# Minibinder variants against a Capnocytophaga plasmid stabilisation system protein

Target, plasmid stabilisation system protein from Capnocytophaga: MIHRQAEIDLEEIVVYYNKIRENLGFEVYEEIYSYIQEIKSRPFSFRKEIEQVRVCFTKRFHFGIYFLIVEELSKIWIIGAINAKEDPNKLLRRLTIINIPQK

Starting binder: MTLQEQKNAVRREMFDTKIGLLKEGEALAAKAGSPEEGERIKEAYHAVLDEVREILEAEIDRLSALIAEEEAANQ

All structures and effects on binding described here are a prediction model's presumably reasonable estimates, and none was measured.

1. The replacement p.Asn8Ser, in the binder's first helix, was predicted to weaken binding greatly relative to the starting design. Asn8 had rested against target Asn23, and the shorter serine may not have reached it. The mutant could not be placed reliably on the target, so its contacts were unknown.

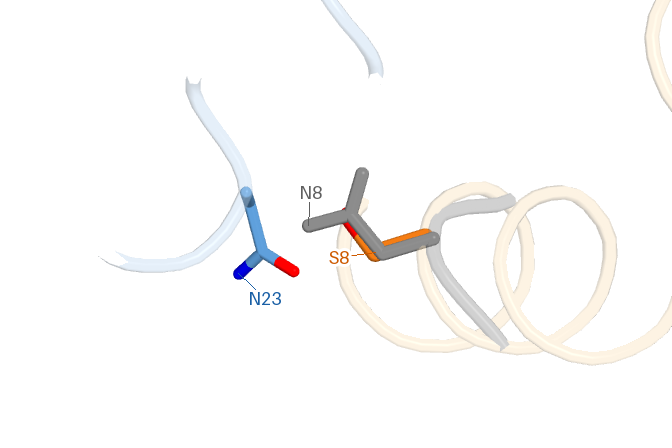
Binder p.Asn8Ser near target Asn23, laid onto the earlier design's pose, with the old side chain gray, the new one orange and the target residue blue. Dashes in these pictures mark polar contacts in a single prediction; the text follows the consensus of the predictions, so the two can differ.

2. With p.Lys42Gln, in the binder's second helix, computed binding stayed about level. Lys42 had lain against target Arg4, putting two positive charges close together, whereas glutamine only grazed it. Relief of the repulsion may have offset the lost packing. The starting design was kept.

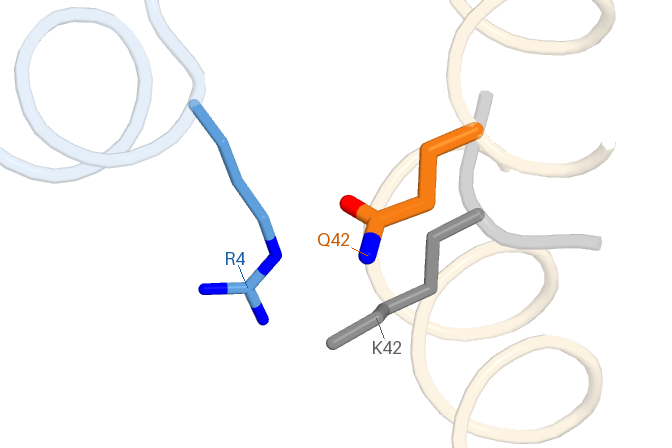
Binder p.Lys42Gln beside target Arg4.

3. Computed binding went down sharply with p.Arg11Tyr + p.Arg53Leu. Binder Arg11, in the first helix, had packed against target Phe26 and Tyr29, and binder Arg53, in the second, had formed a salt bridge with target Glu7. No dependable pose emerged, and the loss could not be assigned to either replacement.

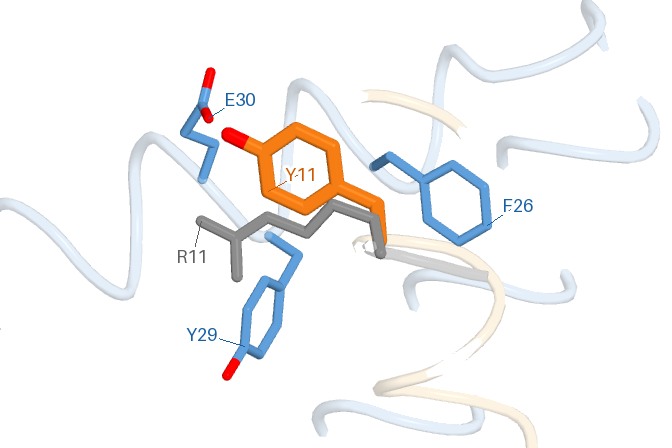
Binder p.Arg11Tyr on the earlier design's pose, with target Phe26, Tyr29 and Glu30.

4. The single replacement p.Arg11Val was predicted to impair binding. Valine is short and branches close to the backbone, so it probably could not cover target Phe26 and Tyr29 as arginine had. The mutant's placement was too uncertain to confirm this.

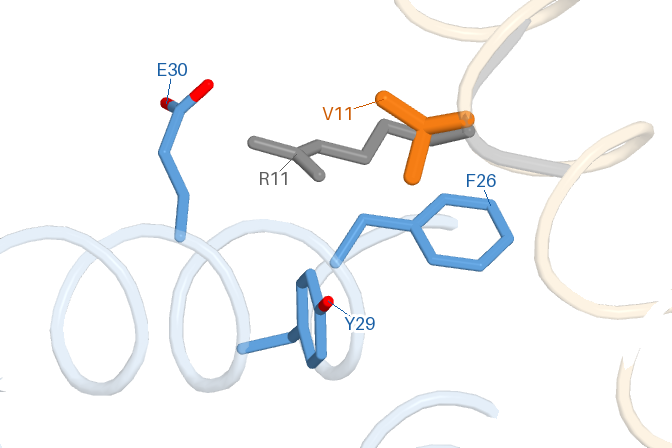
Binder p.Arg11Val on the earlier design's pose, near target Phe26, Tyr29 and Glu30.

5. For p.Arg53His, computed binding went down. Histidine is shorter than arginine and mostly uncharged, which makes it an unlikely salt-bridge partner for target Glu7. Without a trustworthy pose, however, it was unclear whether that pairing had anything to do with the decline.

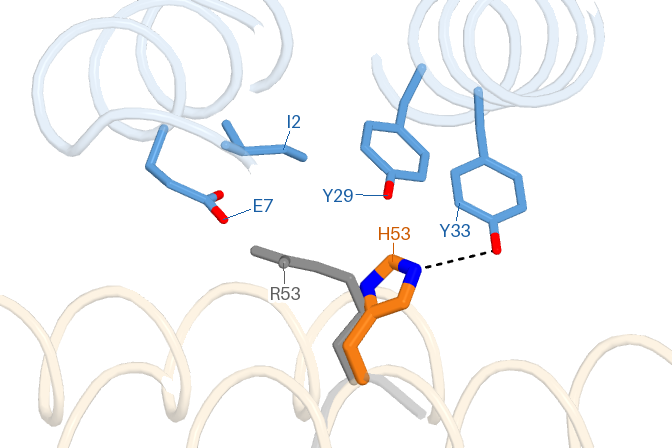
Binder p.Arg53His with target Ile2, Glu7, Tyr29 and Tyr33.

6. The mutant p.Asn8Leu + p.Arg53Lys was predicted to weaken binding substantially. Leucine removed the polar amide that had touched target Asn23, while lysine kept a positive charge at the position that had paired with target Glu7. The complex was not modelled with confidence, and the two effects could not be separated.

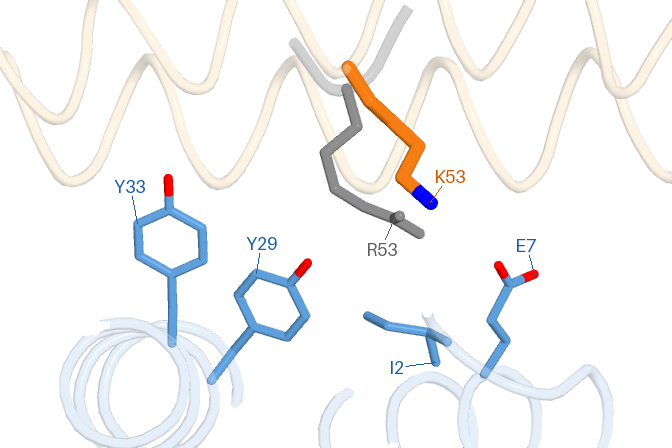
Binder p.Arg53Lys with target Ile2, Glu7, Tyr29 and Tyr33.

7. With p.Leu22Arg, in the binder's first helix, computed binding went up sharply. Leucine had only brushed target Glu7. Arginine packed against target Ile8 and Glu11 and formed a salt bridge with the latter, suggesting that a long, positive side chain suited this acidic stretch of target helix. Elsewhere, binder Arg53 gained contact with target Ile2 and binder Glu57 with target Tyr29, while binder Lys18 lost its hydrogen bond to the backbone of target Glu7. This mutant became the best design so far.

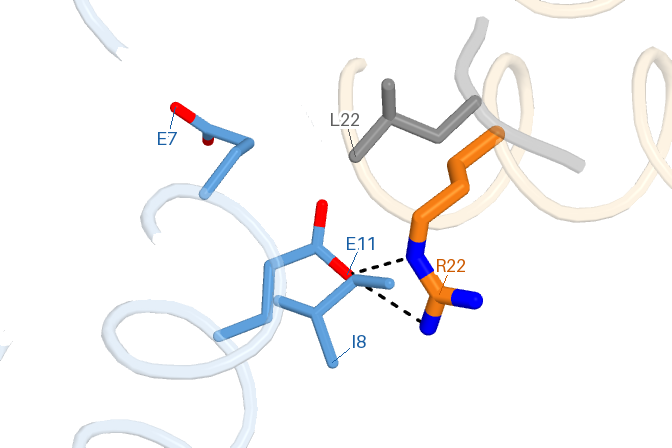
Binder p.Leu22Arg beside target Glu7, Ile8 and Glu11.

8. Adding p.Asp50Pro + p.Glu57Gln, both in the binder's second helix, was predicted to improve binding. Asp50 had made marginal contact with target Ile2, and proline had no lasting partner. Glu57 had hydrogen-bonded to target Tyr29 and packed against it and target Tyr33, whereas glutamine only skimmed Tyr29. Binder Arg53 took up a hydrogen bond to target Tyr29 and packing with target Tyr33, and binder Leu49 met target Glu7, although binder Lys7 and Arg11 lost contacts around target Glu30. Removing two negative charges near an acidic surface may have helped, or proline may have adjusted the helix, but neither replacement was tested alone. Both were carried forward.

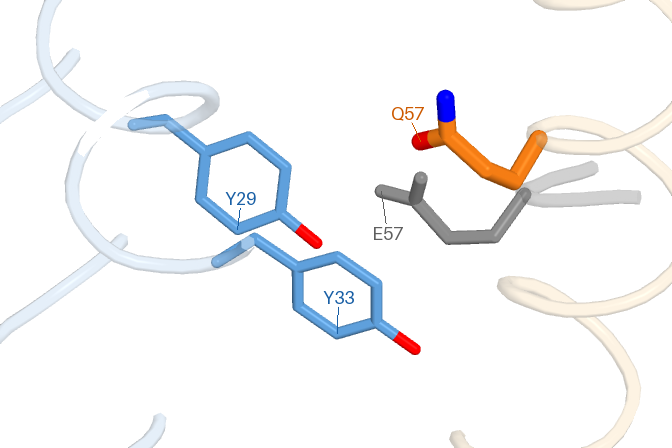
Binder p.Glu57Gln near target Tyr29 and Tyr33.

9. Against the best design so far, p.Phe15His + p.Lys42Thr was predicted to impair binding severely. Binder Phe15, in the first helix, had nestled among target Glu11, Val14, Phe26 and Tyr29, and binder Lys42 had adjoined target Arg4. A smaller, polar ring could be a poor match for the largely hydrophobic patch around Phe15. With two replacements and no reliable pose, the cause remained open.

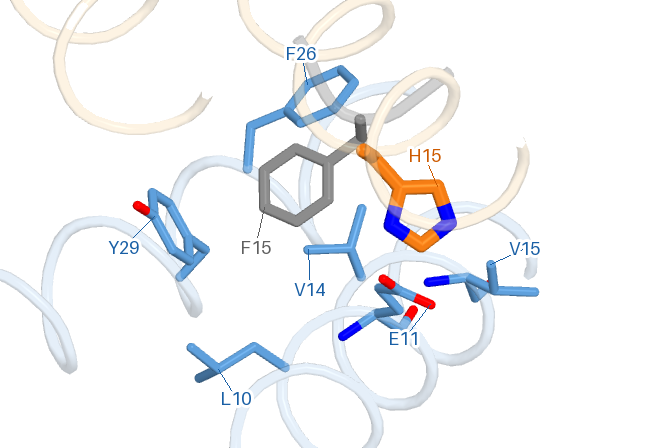
Binder p.Phe15His on the earlier design's pose, among target Leu10, Glu11, Val14, Val15, Phe26 and Tyr29.

10. Computed binding went far down with p.His46Tyr, in the binder's second helix. Histidine had hydrogen-bonded to the backbone of target Ile2 and Arg4 and packed against target His3, Arg4 and Glu7. Tyrosine kept only the packing with Arg4. Histidine's compact ring can both donate and accept hydrogen bonds, and the longer tyrosine presumably could not reproduce that geometry.

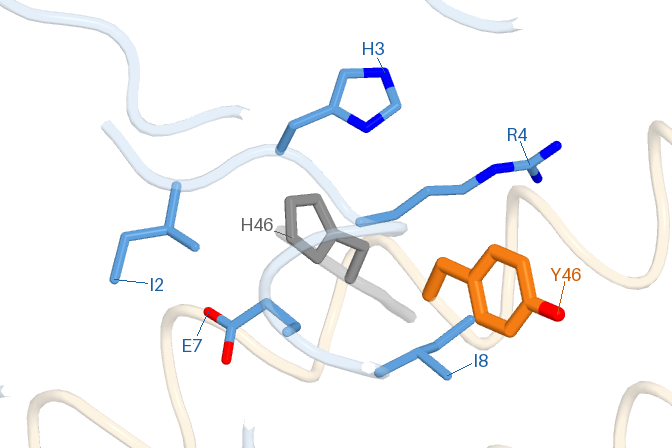
Binder p.His46Tyr with target Ile2, His3, Arg4, Glu7 and Ile8.

11. On its own, p.Arg53Leu left computed binding essentially unchanged. Arginine had made a salt bridge with target Glu7, a hydrogen bond to target Tyr29 and contact with target Tyr33, while leucine touched nothing consistently. Gains along the first helix may have compensated, as binder Lys7, Asn8 and Arg11 met target Glu30, Phe26 and Tyr29, respectively. Arg53 was kept, but in this background it appeared dispensable despite its contacts.

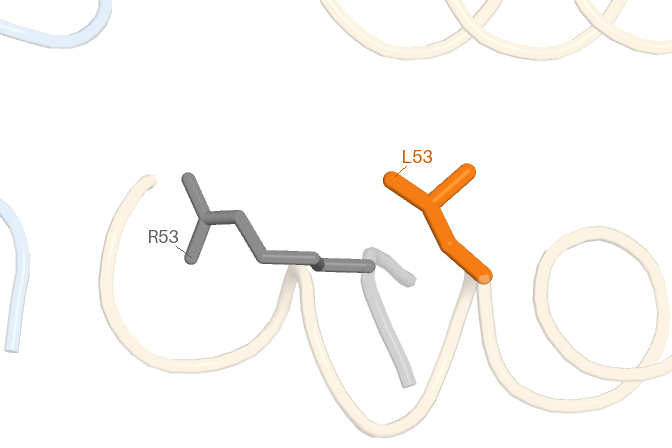
Binder p.Arg53Leu, with the old binder laid onto the new pose and no target residue near enough to draw.

12. The replacement p.Met14Ile, in the binder's first helix, was predicted to weaken binding greatly. Methionine had leaned on target Tyr29, but isoleucine made no stable contact, and the neighbouring binder Phe15 also lost touch with that ring. Farther away, binder His46 lost its hydrogen bond to the backbone of target Arg4. Methionine's reach and flexibility seemed to matter more than hydrophobicity alone.

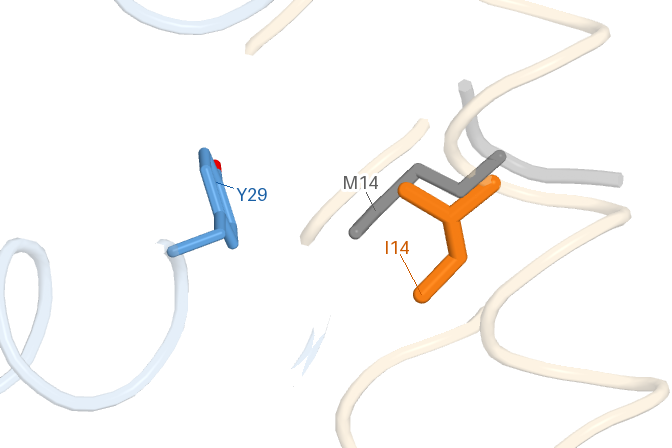
Binder p.Met14Ile beside target Tyr29.

13. With p.Arg22Ala + p.Glu43Asp, computed binding went down. Alanine gave up arginine's packing against target Ile8 and its salt bridge to target Glu11, which it now scarcely reached. In the binder's second helix, Asp43 preserved the salt bridge that Glu43 had made with target Arg4. The contacts pointed to position 22 as the likelier cause, though the pair did not isolate it.

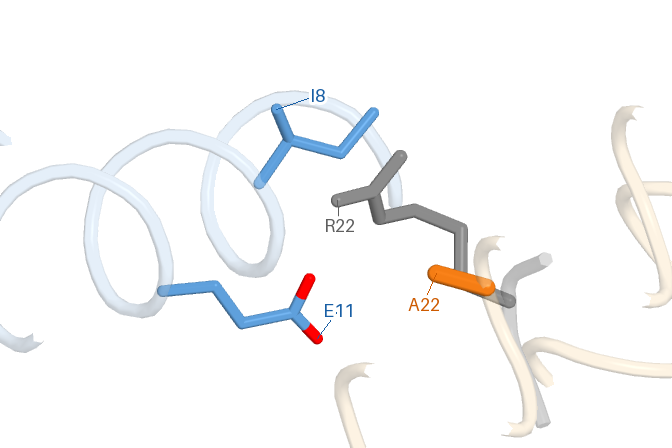
Binder p.Arg22Ala near target Ile8 and Glu11.

14. The charge reversal p.Arg22Glu was predicted to impair binding severely. Where arginine had paired with target Glu11 and lain against target Ile8, glutamate set one negative charge beside another. Binder Arg53 also lost its contacts with target Tyr29 and Tyr33. Together with the leucine and alanine variants, this suggested a preference for both reach and positive charge at position 22.

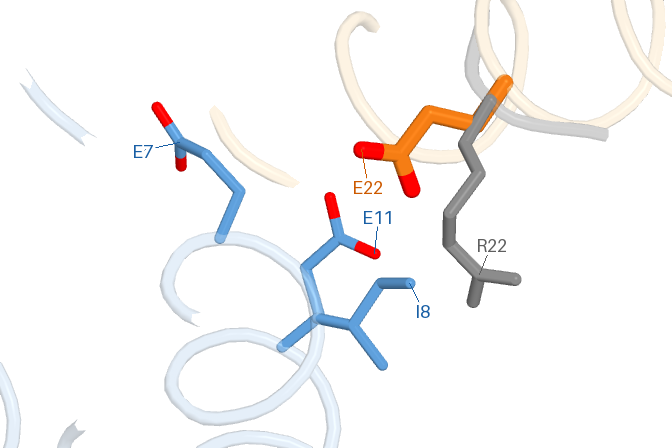
Binder p.Arg22Glu with target Glu7, Ile8 and Glu11.

15. The replacement p.Arg11His was predicted to strengthen binding. In the best design so far, arginine had packed against target Phe26 and formed a salt bridge with target Glu30. Histidine lay against both and also against target Tyr29, so a compact ring seemed to fit this aromatic patch. Binder Lys7 regained its salt bridge to target Glu30, and binder Phe15 and Lys18 added packing with target Leu10 and Glu11, respectively, while binder His46 and Arg53 each lost some. His11 was carried forward.

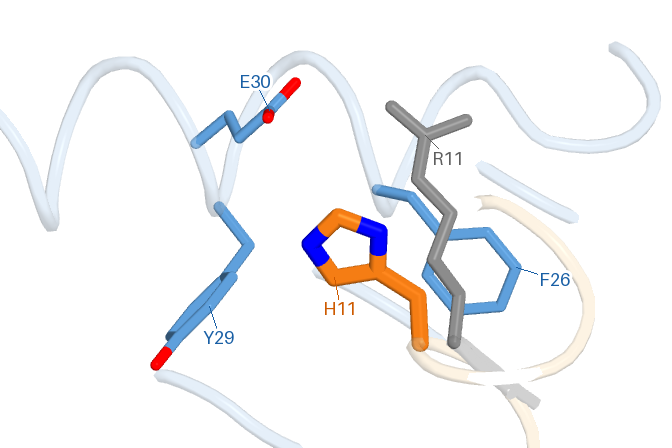
Binder p.Arg11His beside target Phe26, Tyr29 and Glu30.

16. Computed binding held roughly steady with p.Ser64Thr, in the binder's second helix. Serine and threonine alike made only glancing contact with target Glu30, so the extra methyl group probably had little to act on. Ser64 was retained.

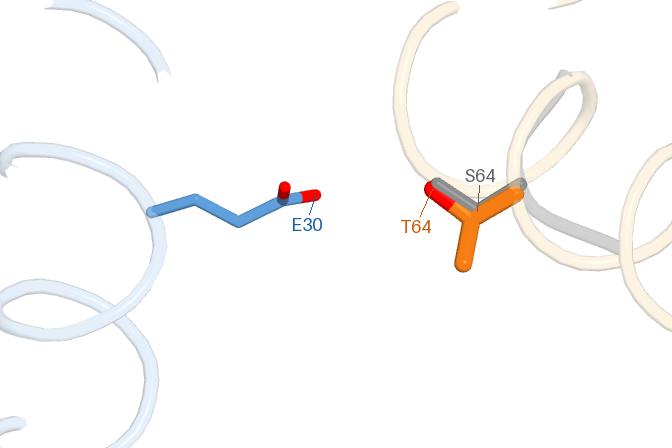
Binder p.Ser64Thr near target Glu30.

17. For p.His46Lys, computed binding went down steeply. Lysine still lay against target Arg4, but it lost histidine's contact with target His3 and the hydrogen bonds to the backbone of target Ile2 and Arg4. Binder Glu39 also lost its salt bridge to target Arg4. Since tyrosine had forfeited the same backbone bonds, they were a plausible common explanation.

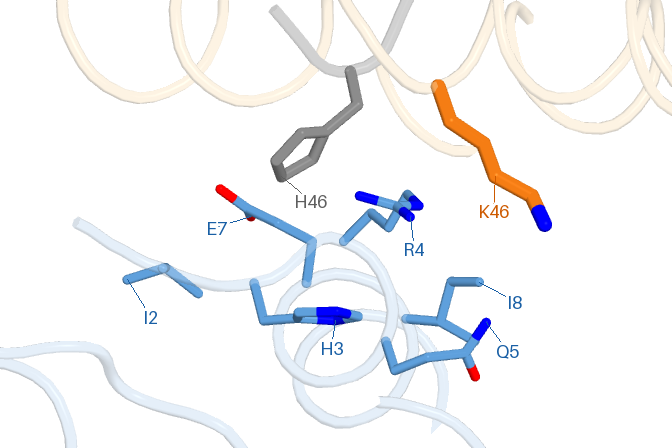
Binder p.His46Lys among target Ile2, His3, Arg4, Gln5, Glu7 and Ile8.

18. The mutant p.Phe15Arg + p.His46Trp was predicted to weaken binding greatly. It put a charge where phenylalanine had packed among target Leu10, Glu11, Val14, Phe26 and Tyr29, and a bulky ring where histidine had bonded to the target backbone. Either could have disrupted the fit, but no credible pose was obtained and their shares were unknown.

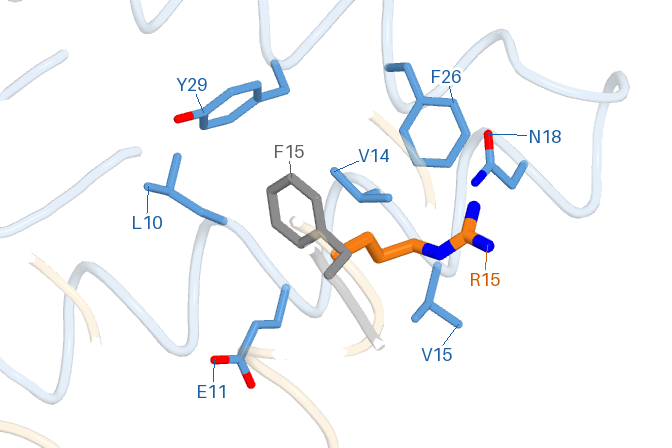
Binder p.Phe15Arg on the earlier design's pose, with target residues including Leu10, Glu11, Val14, Phe26 and Tyr29.

The best design overall carried p.Arg11His + p.Leu22Arg + p.Asp50Pro + p.Glu57Gln. Its interface was modelled with confidence, and its computed binding was far above that of the start.

Final binder: MTLQEQKNAVHREMFDTKIGLRKEGEALAAKAGSPEEGERIKEAYHAVLPEVREILQAEIDRLSALIAEEEAANQ

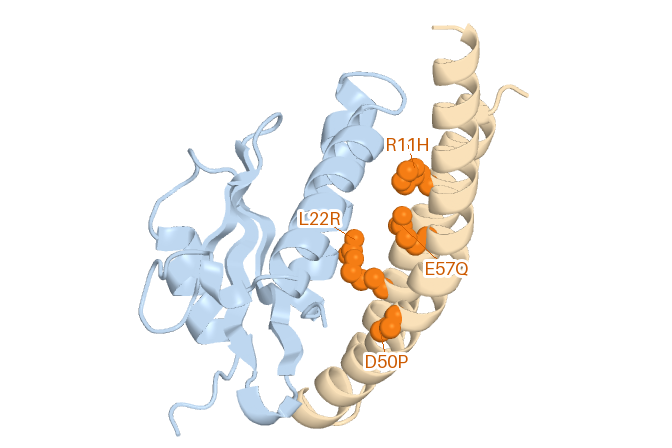
The whole final complex, with the target pale blue, the binder pale orange and the side chains that differ from the start as orange spheres.

Along the binder's first helix, the predictions favored a long, positive side chain at position 22, where arginine reached target Ile8 and Glu11 and gave the largest computed gain. Binder Lys18 met the same acidic stretch, though it was never varied. Around target Phe26 and Tyr29, the preferred residues were a compact histidine at binder position 11 and a flexible methionine at 14. Binder Phe15 supplied a hydrophobic ring at the centre of the interface, although it was replaced only in double mutants. At binder position 8, asparagine was favored over serine beside target Asn23.

On the second helix, the predictions favored histidine at position 46, bonded to the backbone near the target's N terminus, while acidic binder residues at 39 and 43 paired with target Arg4. Binder Pro50 and Gln57 were supported only as a pair. Binder positions 42 and 64 tolerated glutamine and threonine, respectively, and results at 53 varied with the replacement and background. The predictions argued against a negative charge at binder position 22, side chains that branch near the backbone at 11 or 14, and anything at 46 that gave up histidine's hydrogen bonds.